# Reading an antibody interface with APOBEC-2

The target is the CMP/dCMP-type deaminase domain of human C->U-editing enzyme APOBEC-2. The site spans several β-strands, with part of a helix and nearby loops.

Target sequence: GRNKTFLCYVVEAQGKGGQVQASRGYLEDEHAAAHAEEAFFNTILPAFDPALRYNVTWYVSSSPCAACADRIIKTLSKTKNLRLLILVGRLFMWEEPEIQAALKKL

Starting antibody Fv: VH: QVQLVQSGAEVKKPGASVKVSCKGSGYTLARSMTHWVRQAPGQRLEWIGEIMALFGLIYYNQKFKGRVTLTVDISASTAYMELSSLRSEDTAVYYCARSQQDELDSIFLDVWGQGTLVTVSS VL: DVVMTQSPLSLPVTPGEPASISCRSSQSVLSILGKNNLNWYLQKPGQSPQLLIYGASNRFSGVPDRFSGSGSGTDFTLKISRVEAEDVGVYYCMQFSATTTTFGQGTKVEIK

Backbone model:
């Protein structure tokens, strides 16, 4: 069967005076046609203000497919005010010390 | 149908720990944020933290940093909140609540547990 | 830290009267998509909180239409067009930010 992807996102917008806005939310793969990663780029990214810098963290239940990976690369090359951190997997936190240490750095 | 059922009331002495359970039914607990909120007698609701087991996401109110631990037993569909080094001001009713999302970013707490009274007295 | 401030803190009403409760946040609760991450809860005497309004203005399923929410950004209002005996309790606003959740002080609505 097909793997459904859950994507949790955290978006932090930074201006010259510090953090201006923060948002969080969830996306799922839609019906067969659009993955959660593509939905983020189609729906949320267009609302970004080019004058701000954005730190985006994705928590995804599955690795991006090849098409999504290509879209990620293309988007990052075009969007200089975006930093994207992608964390892949499930049930990380209490079972993996390295993951706990990485999350504490944030 | 969707329910959160919490463990029973506890009486503790100062310096002890308490672990409150919150069993979810009618949904997949691991795919939702579970929030913990307390209310001291006659006081406002106070957020303790939240956890989503699927991604191991845990956020704590800094007031409780170092004293609170949130966990989930996925196979038992049960979330836990453990509070250590108890003080008399920790006497409160402790609630768990499920978050849900309508549309892309409209988040809310739609189902609450019945509450667990924790009394800390010498 | 986001601070949520409610007024009034105590609101005695006569049955059938309207009631209005204000909630102000120290920072905008507006999401990138223009949604307000602001919810209203009612805690009736001896009960767990229950959701009334989410997204500042959306009534949750089963909530009577006498309840309405409005506002955007930092200033929000909950209105009850005609208070009934079953509406007695403490009303809380709550915001979600990226990493924190904050409640207002509560507004106690009671029948006088």
């Amino acid at each position: 069967g097909r793997n459904k992807t859950f994507l949790c996102y955290v978006v932090e917008a930074q201006g010259k005076g510090g953090q201006v806005q923060a948002s969080r939310g969830y996306l799922e793969d839609e019906h067969a046609a659009a993955h959660a990663e593509e939905a983020f780029f189609n729906t949320i990214l267009p609302a970004f203000d080019p004058a701000l810098r954005y730190n985006v963290t994705w928590y995804v239940s599955s690795s991006p497919c090849a098409a999504c990976a290509d879209r990620i690369i293309k988007t990052l090359s075009k969007t200089k005010n975006l930093r994207l951190l992608i964390l892949v997997g499930r049930l990380f936190m209490w079972e993996e010390p390295e993951i706990q240490a990485a999350l504490k750095k944030l | 149908q969707v329910q959160l059922v919490q463990s029973g009331a506890e009486v503790k002495k100062p310096g002890a720990s308490v672990k409150v359970s919150c069993k979810g039914s009618g949904y997949t607990l691991a795919r939702s944020m579970t929030h913990w909120v307390r209310q001291a007698p006659g006081q406002r609701l106070e957020w303790i933290g939240e956890i989503m087991a699927l991604f191991g996401l845990i956020y704590y109110n800094q007031k409780f940093k170092g004293r609170v631990t949130l966990t989930v037993d996925i196979s038992a569909s049960t979330a836990y909140m453990e509070l250590s080094s108890l003080r008399s001001e920790d006497t409160a009713v402790y609630y768990c609540a499920r978050s849900q999302q309508d549309e892309l970013d409209s988040i809310f707490l739609d189902v609450w547990g019945q509450g667990t009274l924790v009394t800390v007295s010498s | 830290d986001v601070v949520m401030t409610q007024s009034p803190l105590s609101l005695p009403v006569t049955p059938g009267e309207p009631a209005s409760i204000s909630c102000r946040s120290s920072q905008s609760v507006l999401s990138i998509l223009g949604k307000n991450n602001l919810n209203w809860y009612l805690q009736k005497p001896g009960q767990s909180p229950q959701l009334l309004i989410y997204g500042a203005s959306n009534r949750f399923s089963g909530v009577p239409d006498r309840f309405s929410g409005s506002g955007s950004g930092t200033d929000f209002t909950l209105k009850i067009s005609r208070v009934e005996a079953e509406d007695v309790g403490v009303y809380y606003c709550m915001q979600f930010s990226a990493t924190t959740t904050t409640f207002g002080q509560g507004t106690k609505v009671e029948i006088k």

All structures and binding effects here are computed, not measured. H: and L: mark the binder's heavy and light chains, and unprefixed residues belong to the target. Numbering runs sequentially along each chain. Each round alters the parent, meaning the best design so far.

## The loops around Cys8 and Tyr9

Round 1. H:M33P replaces a CDR-H1 methionine that has no stable target contact. Is this variant predicted to bind more strongly?

Result: No, it appears comparable, and the parent stays. Proline also makes no stable contact, although the antibody shifts position.

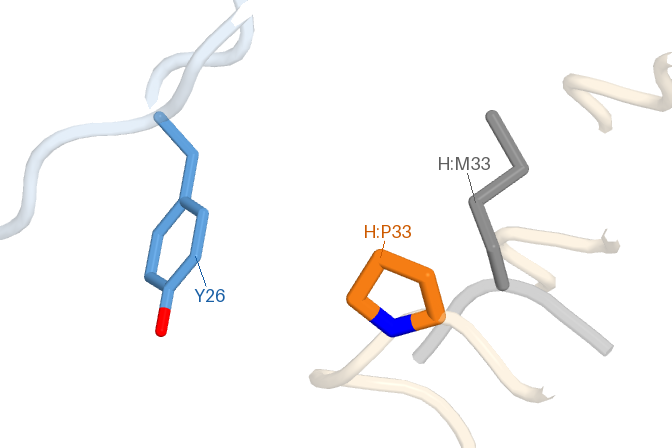
H:M33P near Tyr26, with the old side chain gray, the new one orange and the target blue. Dashes in these pictures mark polar contacts in a single prediction; some don't hold up in repeat predictions, and the text doesn't count them.

Round 2. H:M33P + H:M52N + H:I107L also changes H:Met52, which rests on Cys8, and H:Ile107, which rests on Arg24. Is this predicted to be the better binder?

Result: No, it is predicted to be worse. No reliable binding geometry emerges, so contacts cannot explain why.

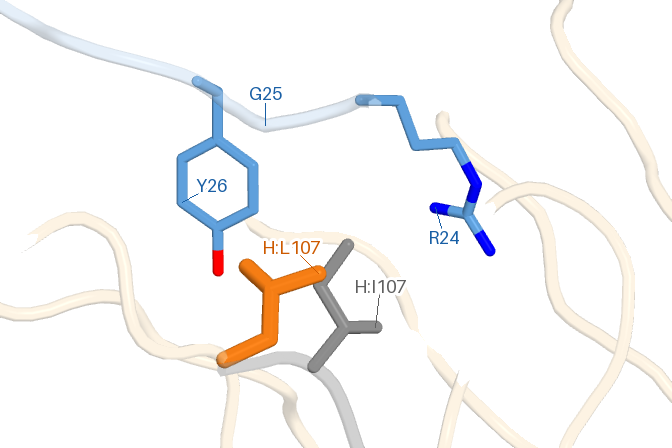
H:I107L beside Arg24, Gly25 and Tyr26.

Round 3. H:D105H + H:S106V + L:S31N alters CDR-H3 and CDR-L1. H:Asp105 grazes Tyr9 and Arg24, H:Ser106 has no lasting contact, and L:Ser31 brushes Gln21 and Ser23. Does the variant outperform the parent in predicted binding?

Result: Yes, and it becomes the parent. H:His105 hydrogen-bonds to Tyr9 and packs against Tyr9 and Leu27, L:Asn31 makes a backbone hydrogen bond with Gln21, and H:Val106 stays unengaged. A compact polar ring plausibly suits tyrosine's ring and hydroxyl, but the credit cannot be divided.

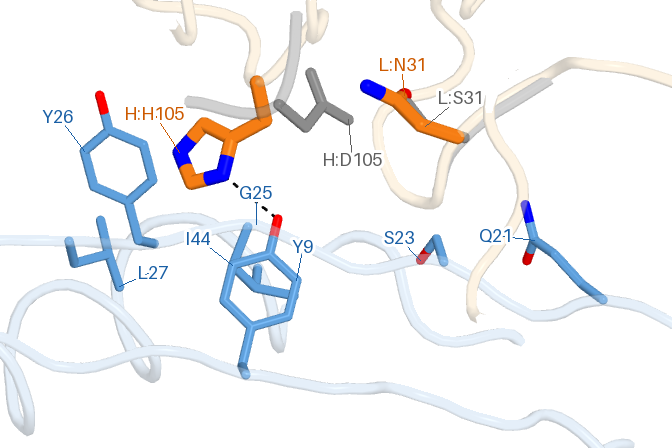
H:D105H + L:S31N with Tyr9, Gln21, Ser23 and Leu27.

Round 4. H:H105W + L:N31L replaces those partners of Tyr9, Leu27 and Gln21. How does it look for binding?

Result: Poor; predicted binding deteriorates sharply, with no dependable placement. Tryptophan may be too bulky, or leucine too nonpolar for its position.

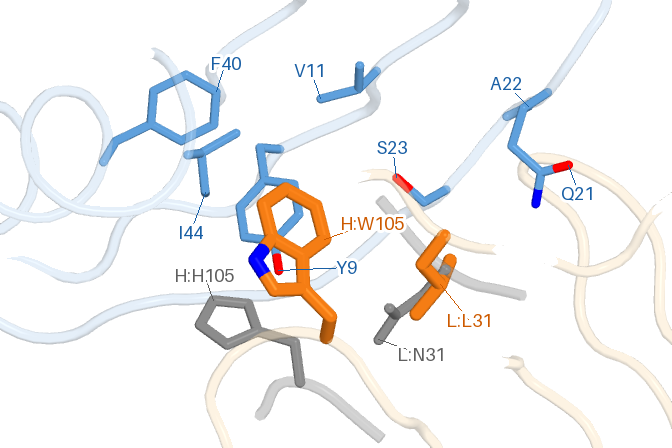
H:H105W + L:N31L near Tyr9, Gln21, Ser23 and Ile44.

Round 5. L:A98Y enlarges a CDR-L3 alanine lying against Ala22 and Ser23. Does it raise, lower or preserve predicted binding?

Result: It preserves it, and the parent stays. The tyrosine keeps Ala22 and reaches Val10, while H:Ile107 loses Arg24. Gains and losses may cancel.

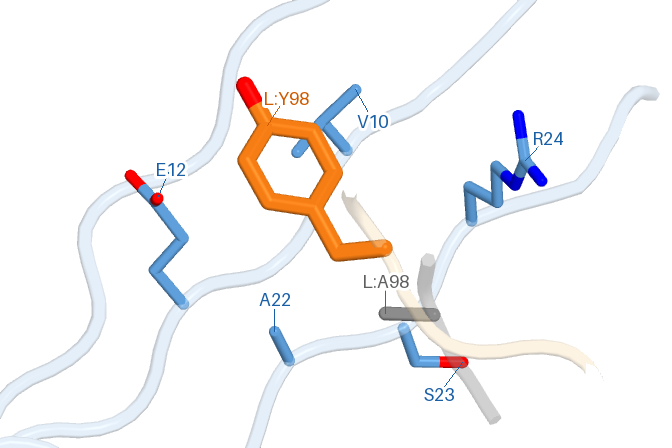
L:A98Y near Val10, Ala22 and Ser23.

## The flanks at Phe6 and Gln21

Round 6. H:R31L + H:H105Y removes a CDR-H1 arginine that touches Phe6 and forms a salt bridge with Glu28, along with the histidine on Tyr9 and Leu27. Is stronger binding predicted?

Result: No, it appears far weaker. Without a trustworthy model of the complex, neither substitution can be singled out.

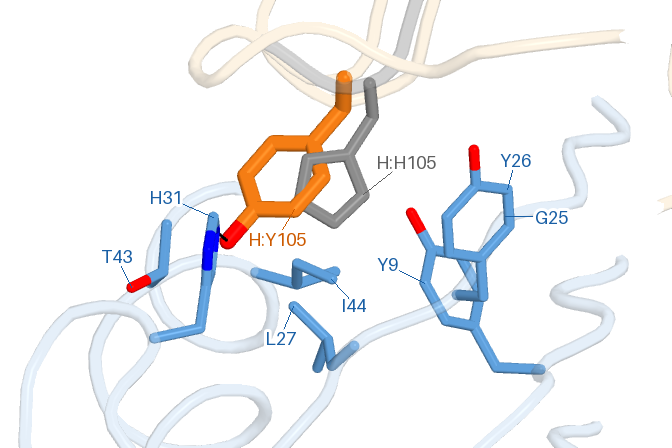
H:H105Y near Tyr9, Leu27 and Ile44.

Round 7. In H:E103K + L:L30A + L:T101S, the outgoing glutamate has no stable contact, the leucine grazes Gln21, and the threonine hydrogen-bonds to Arg24. Is this predicted to be the better binder?

Result: No, it is predicted comparable and is not kept. All three positions behave as before, with serine presumably supplying the hydroxyl that threonine did.

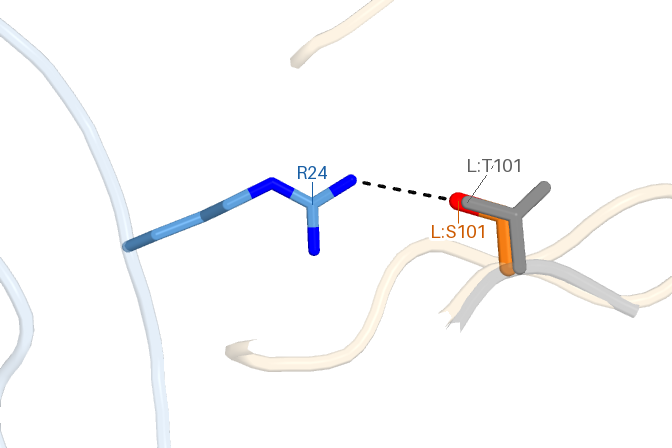
L:T101S beside Arg24.

Round 8. H:R31H changes only the arginine touching Phe6 and Glu28. Does it outperform the parent in modelled binding?

Result: No, they perform alike, and arginine stays. Histidine only brushes Phe6 and lacks the salt bridge, suggesting that this charge pair contributes little.

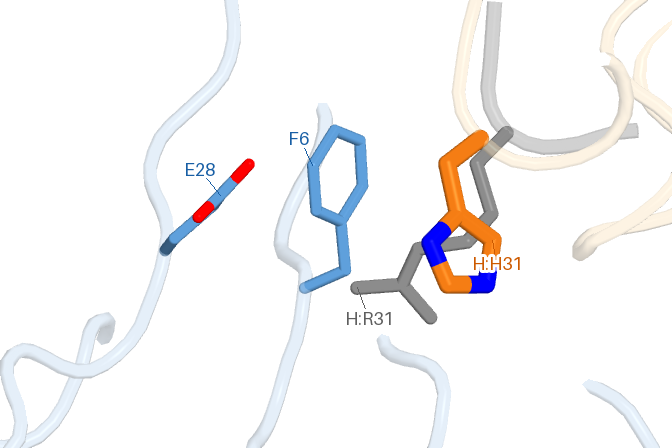
H:R31H with Phe6 and Glu28.

Round 9. H:Q101M + H:H105F + L:N31H replaces the partners of Tyr9 and Gln21, plus a CDR-H3 glutamine that lies on Gly25 and Tyr26 and hydrogen-bonds to the Tyr26 backbone. How does it look for binding?

Result: Poor; predicted binding falls steeply, and the geometry is uncertain. Methionine and phenylalanine lack their predecessors' polar groups, so lost hydrogen bonds are one possible cause.

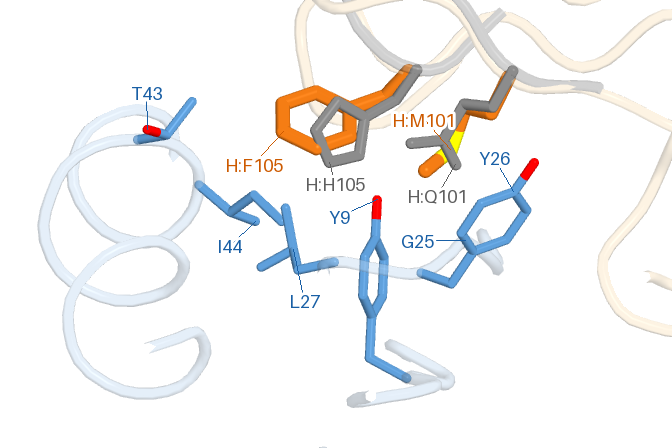
H:Q101M + H:H105F near Tyr9, Gly25, Tyr26 and Leu27.

Round 10. L:N31T + L:F96Y changes the asparagine bonded to Gln21 and a CDR-L3 phenylalanine skimming Arg24. Does it raise, lower or preserve predicted binding?

Result: It preserves it, leaving the parent in place. Threonine keeps the backbone bond and tyrosine hydrogen-bonds to Arg24, but losses elsewhere, including H:Ile107 against Arg24, may offset that gain.

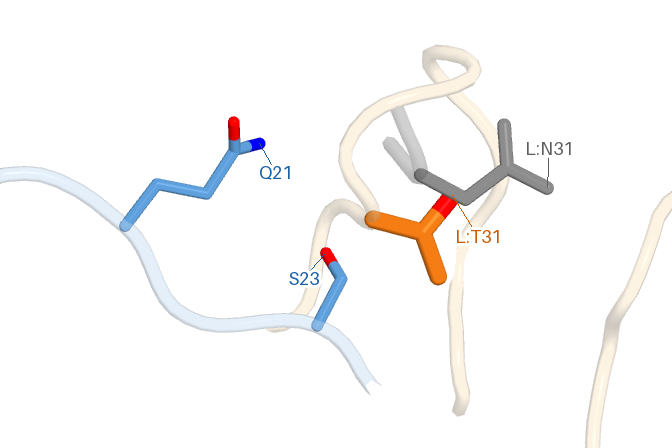
L:N31T beside Gln21 and Ser23.

## The strand from Gln21 to Leu27

Round 11. H:I107F puts an aromatic ring where a CDR-H3 isoleucine meets Arg24. Is the variant predicted to bind more strongly?

Result: Yes, it appears stronger and becomes the parent. Phenylalanine covers Arg24, Gly25 and Tyr26. Glycine has no side chain, which probably leaves room for a flat ring against the strand. The improvement comes despite loss of the Glu28 salt bridge.

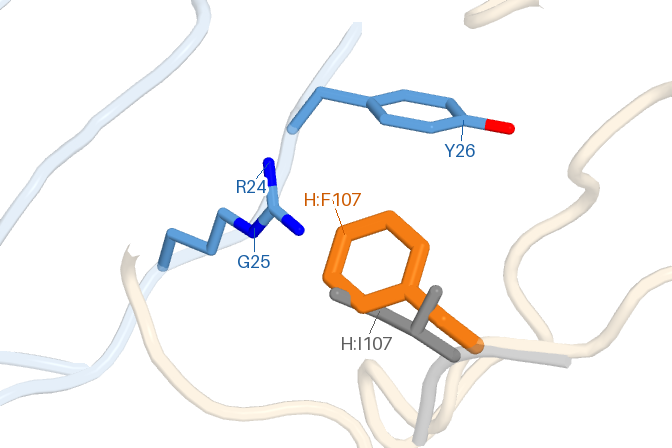
H:I107F with Arg24, Gly25 and Tyr26.

Round 12. H:L29I + H:M52N + H:F107L replaces an unengaged CDR-H1 leucine, the CDR-H2 methionine on Phe6 and Cys8, and that ring. Is this predicted to be the better binder?

Result: No, it is predicted worse. H:Ile29 remains unengaged, H:Asn52 only grazes Phe6, and H:Leu107 misses Gly25. Thinner packing at either of the last two positions could be responsible.

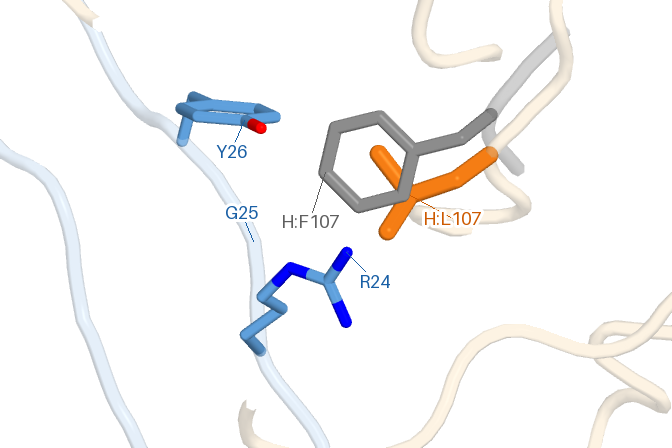
H:F107L with Arg24, Gly25 and Tyr26.

Round 13. H:E50D + H:Y59D + H:H105K changes two CDR-H2 residues, a glutamate salt-bridged to Arg24 and a tyrosine grazing Val10 and Arg24, plus the histidine on Tyr9 and Leu27. Does it outperform the parent in predicted binding?

Result: No, it underperforms badly, although both aspartates pair with Arg24. Lysine touches Tyr9 and Ile44 but trades the Tyr9 hydrogen bond for one to the Tyr26 backbone. L:Ile32 and L:Leu33 both lose Ile44. An extra salt bridge apparently cannot repay the disruption around this largely nonpolar patch.

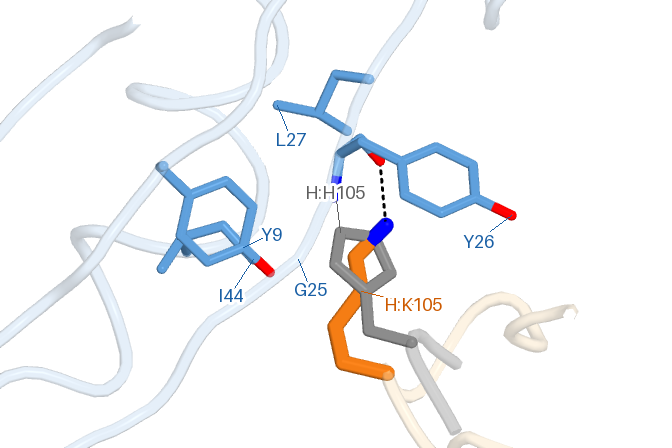
H:H105K near Tyr9, Tyr26 and Ile44.

Round 14. L:N31T alone replaces the asparagine bonded to Gln21. How does it look for binding?

Result: Somewhat poor; predicted binding slips slightly. The backbone bond survives, and the contacts do not explain the decline.

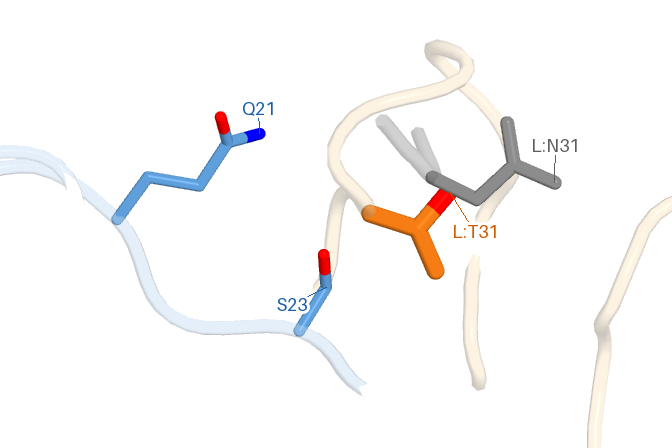
L:N31T with Gln21 and Ser23.

Round 15. H:M33P + H:S99L replaces a methionine now grazing Arg24 and a CDR-H3 serine without stable contact. Does it raise, lower or preserve predicted binding?

Result: It raises it, giving a new parent. H:Pro33 packs against Tyr26, H:Leu99 brushes it, and H:Met52 and H:Phe55 also reach it. Nonpolar enclosure of this ring is a likely reason. Proline alone is neutral in round 1, so any benefit from it may depend on leucine or the intervening substitutions.

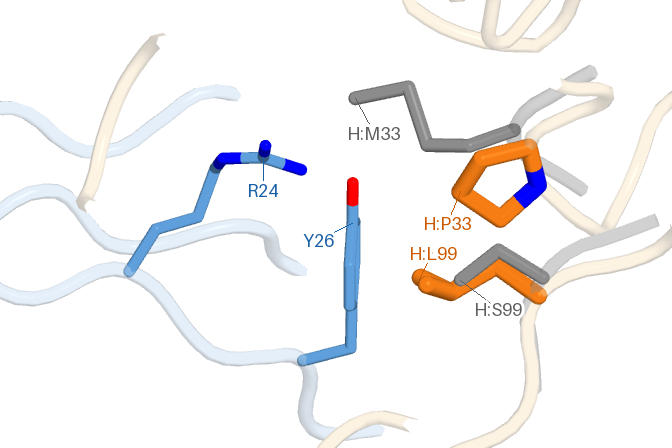
H:M33P + H:S99L near Arg24 and Tyr26.

Round 16. H:P33A + H:L57I + H:F107L changes the proline on Tyr26, a CDR-H2 leucine on Cys8 and Tyr59, and the ring spanning Arg24 to Tyr26. Is stronger binding predicted?

Result: No, it appears weaker. Isoleucine keeps both contacts, but alanine scarcely reaches Tyr26, H:Leu107 retains only Tyr26, and H:Phe55 leaves it. Looser coverage of the strand may be the cause.

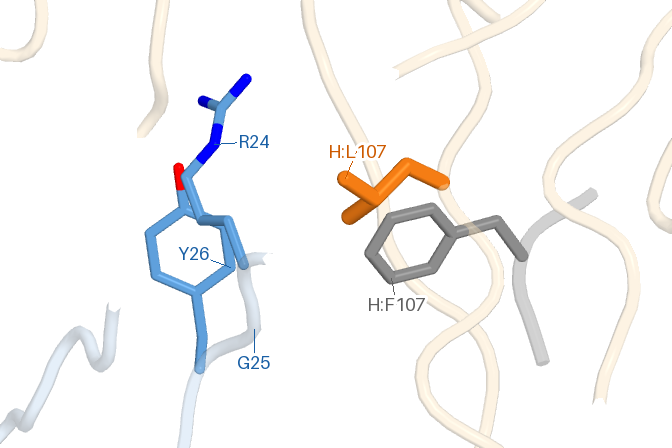
H:F107L beside Arg24, Gly25 and Tyr26.

## Where the strands meet Ile44 and Phe48

Round 17. H:L57F + H:F107E + L:I32T changes the same leucine and ring, plus a CDR-L1 isoleucine nestled among Tyr9, Val11, Ser23, Ile44 and Phe48, with a backbone bond to Ser23. Is this predicted to be the better binder?

Result: No, it is predicted far worse, with no reliable placement. Putting charged and polar groups into two packing positions is a plausible cause, though the added bulk of H:Phe57 may also matter.

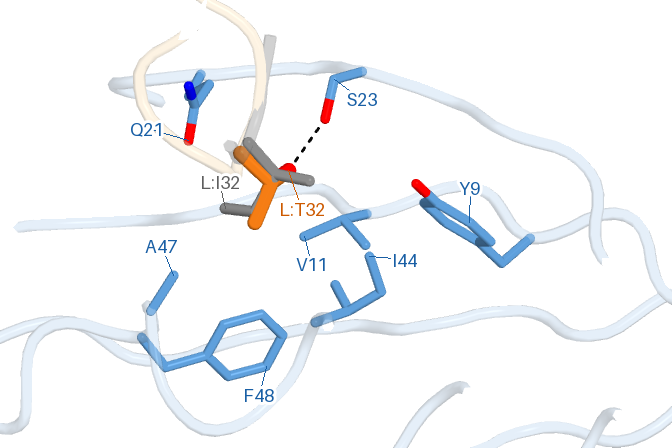
L:I32T among Tyr9, Val11, Ile44 and Phe48.

Round 18. H:F107L + L:I32V trims both the ring on Arg24 to Tyr26 and that nestled isoleucine. Does it outperform the parent in predicted binding?

Result: No, it underperforms. Leucine misses Gly25, and valine stops packing against Ser23 while keeping the backbone bond. Both remain nonpolar, suggesting that size and shape matter at one or both positions.

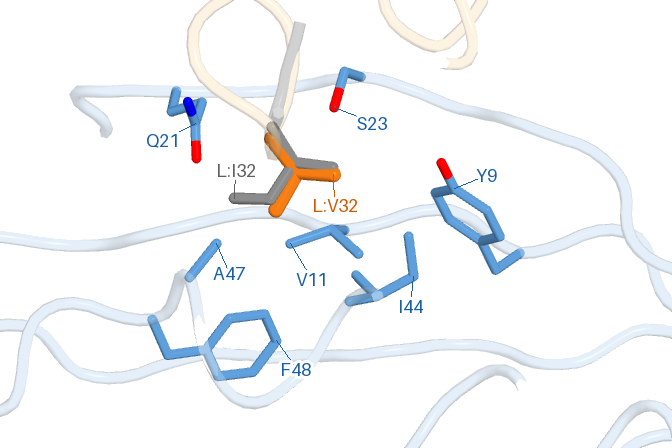
L:I32V among Tyr9, Val11, Ser23, Ile44 and Phe48.

## The whole interface

The best design comes from round 15 and is predicted to bind far better than the start. It carries H:M33P + H:S99L + H:D105H + H:S106V + H:I107F + L:S31N.

Final sequence: VH: QVQLVQSGAEVKKPGASVKVSCKGSGYTLARSPTHWVRQAPGQRLEWIGEIMALFGLIYYNQKFKGRVTLTVDISASTAYMELSSLRSEDTAVYYCARLQQDELHVFFLDVWGQGTLVTVSS VL: DVVMTQSPLSLPVTPGEPASISCRSSQSVLNILGKNNLNWYLQKPGQSPQLLIYGASNRFSGVPDRFSGSGSGTDFTLKISRVEAEDVGVYYCMQFSATTTTFGQGTKVEIK

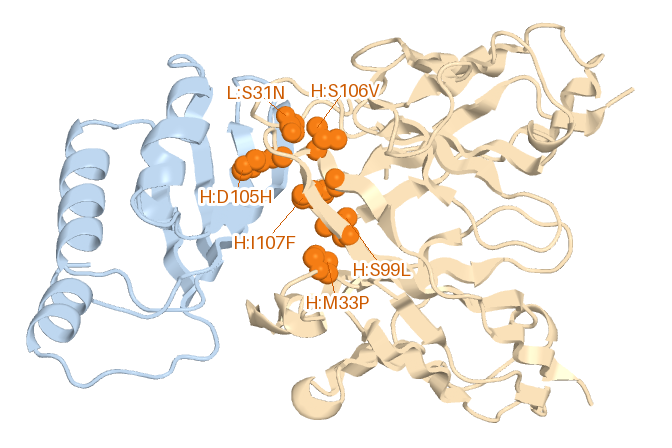
The final complex, with the target pale blue, the binder pale orange and side chains that differ from the start as orange spheres.

The predictions favor broad coverage of Arg24 to Tyr26. Aromatic H:Phe107 has the clearest support, as the only substitution that helps on its own. Nonpolar H:Pro33, H:Met52 and H:Phe55 surround Tyr26, polar H:Gln101 bonds to its backbone, and acidic H:Glu50 pairs with Arg24. H:Leu54, H:Phe55 and H:Leu57 extend the packing across Phe6, Cys8 and Tyr59.

Around Tyr9, the favored set is a hydrogen-bonding ring at H:His105 and a full-sized nonpolar side chain at L:Ile32, with L:Asn31 slightly preferred to threonine beside Gln21.

The predictions discourage shrinking the packing residues, making them polar or replacing H:His105, although those warnings come from combined substitutions. They give little reason to pursue the Glu28 salt bridge or extra polar contacts to Arg24 at the expense of close packing.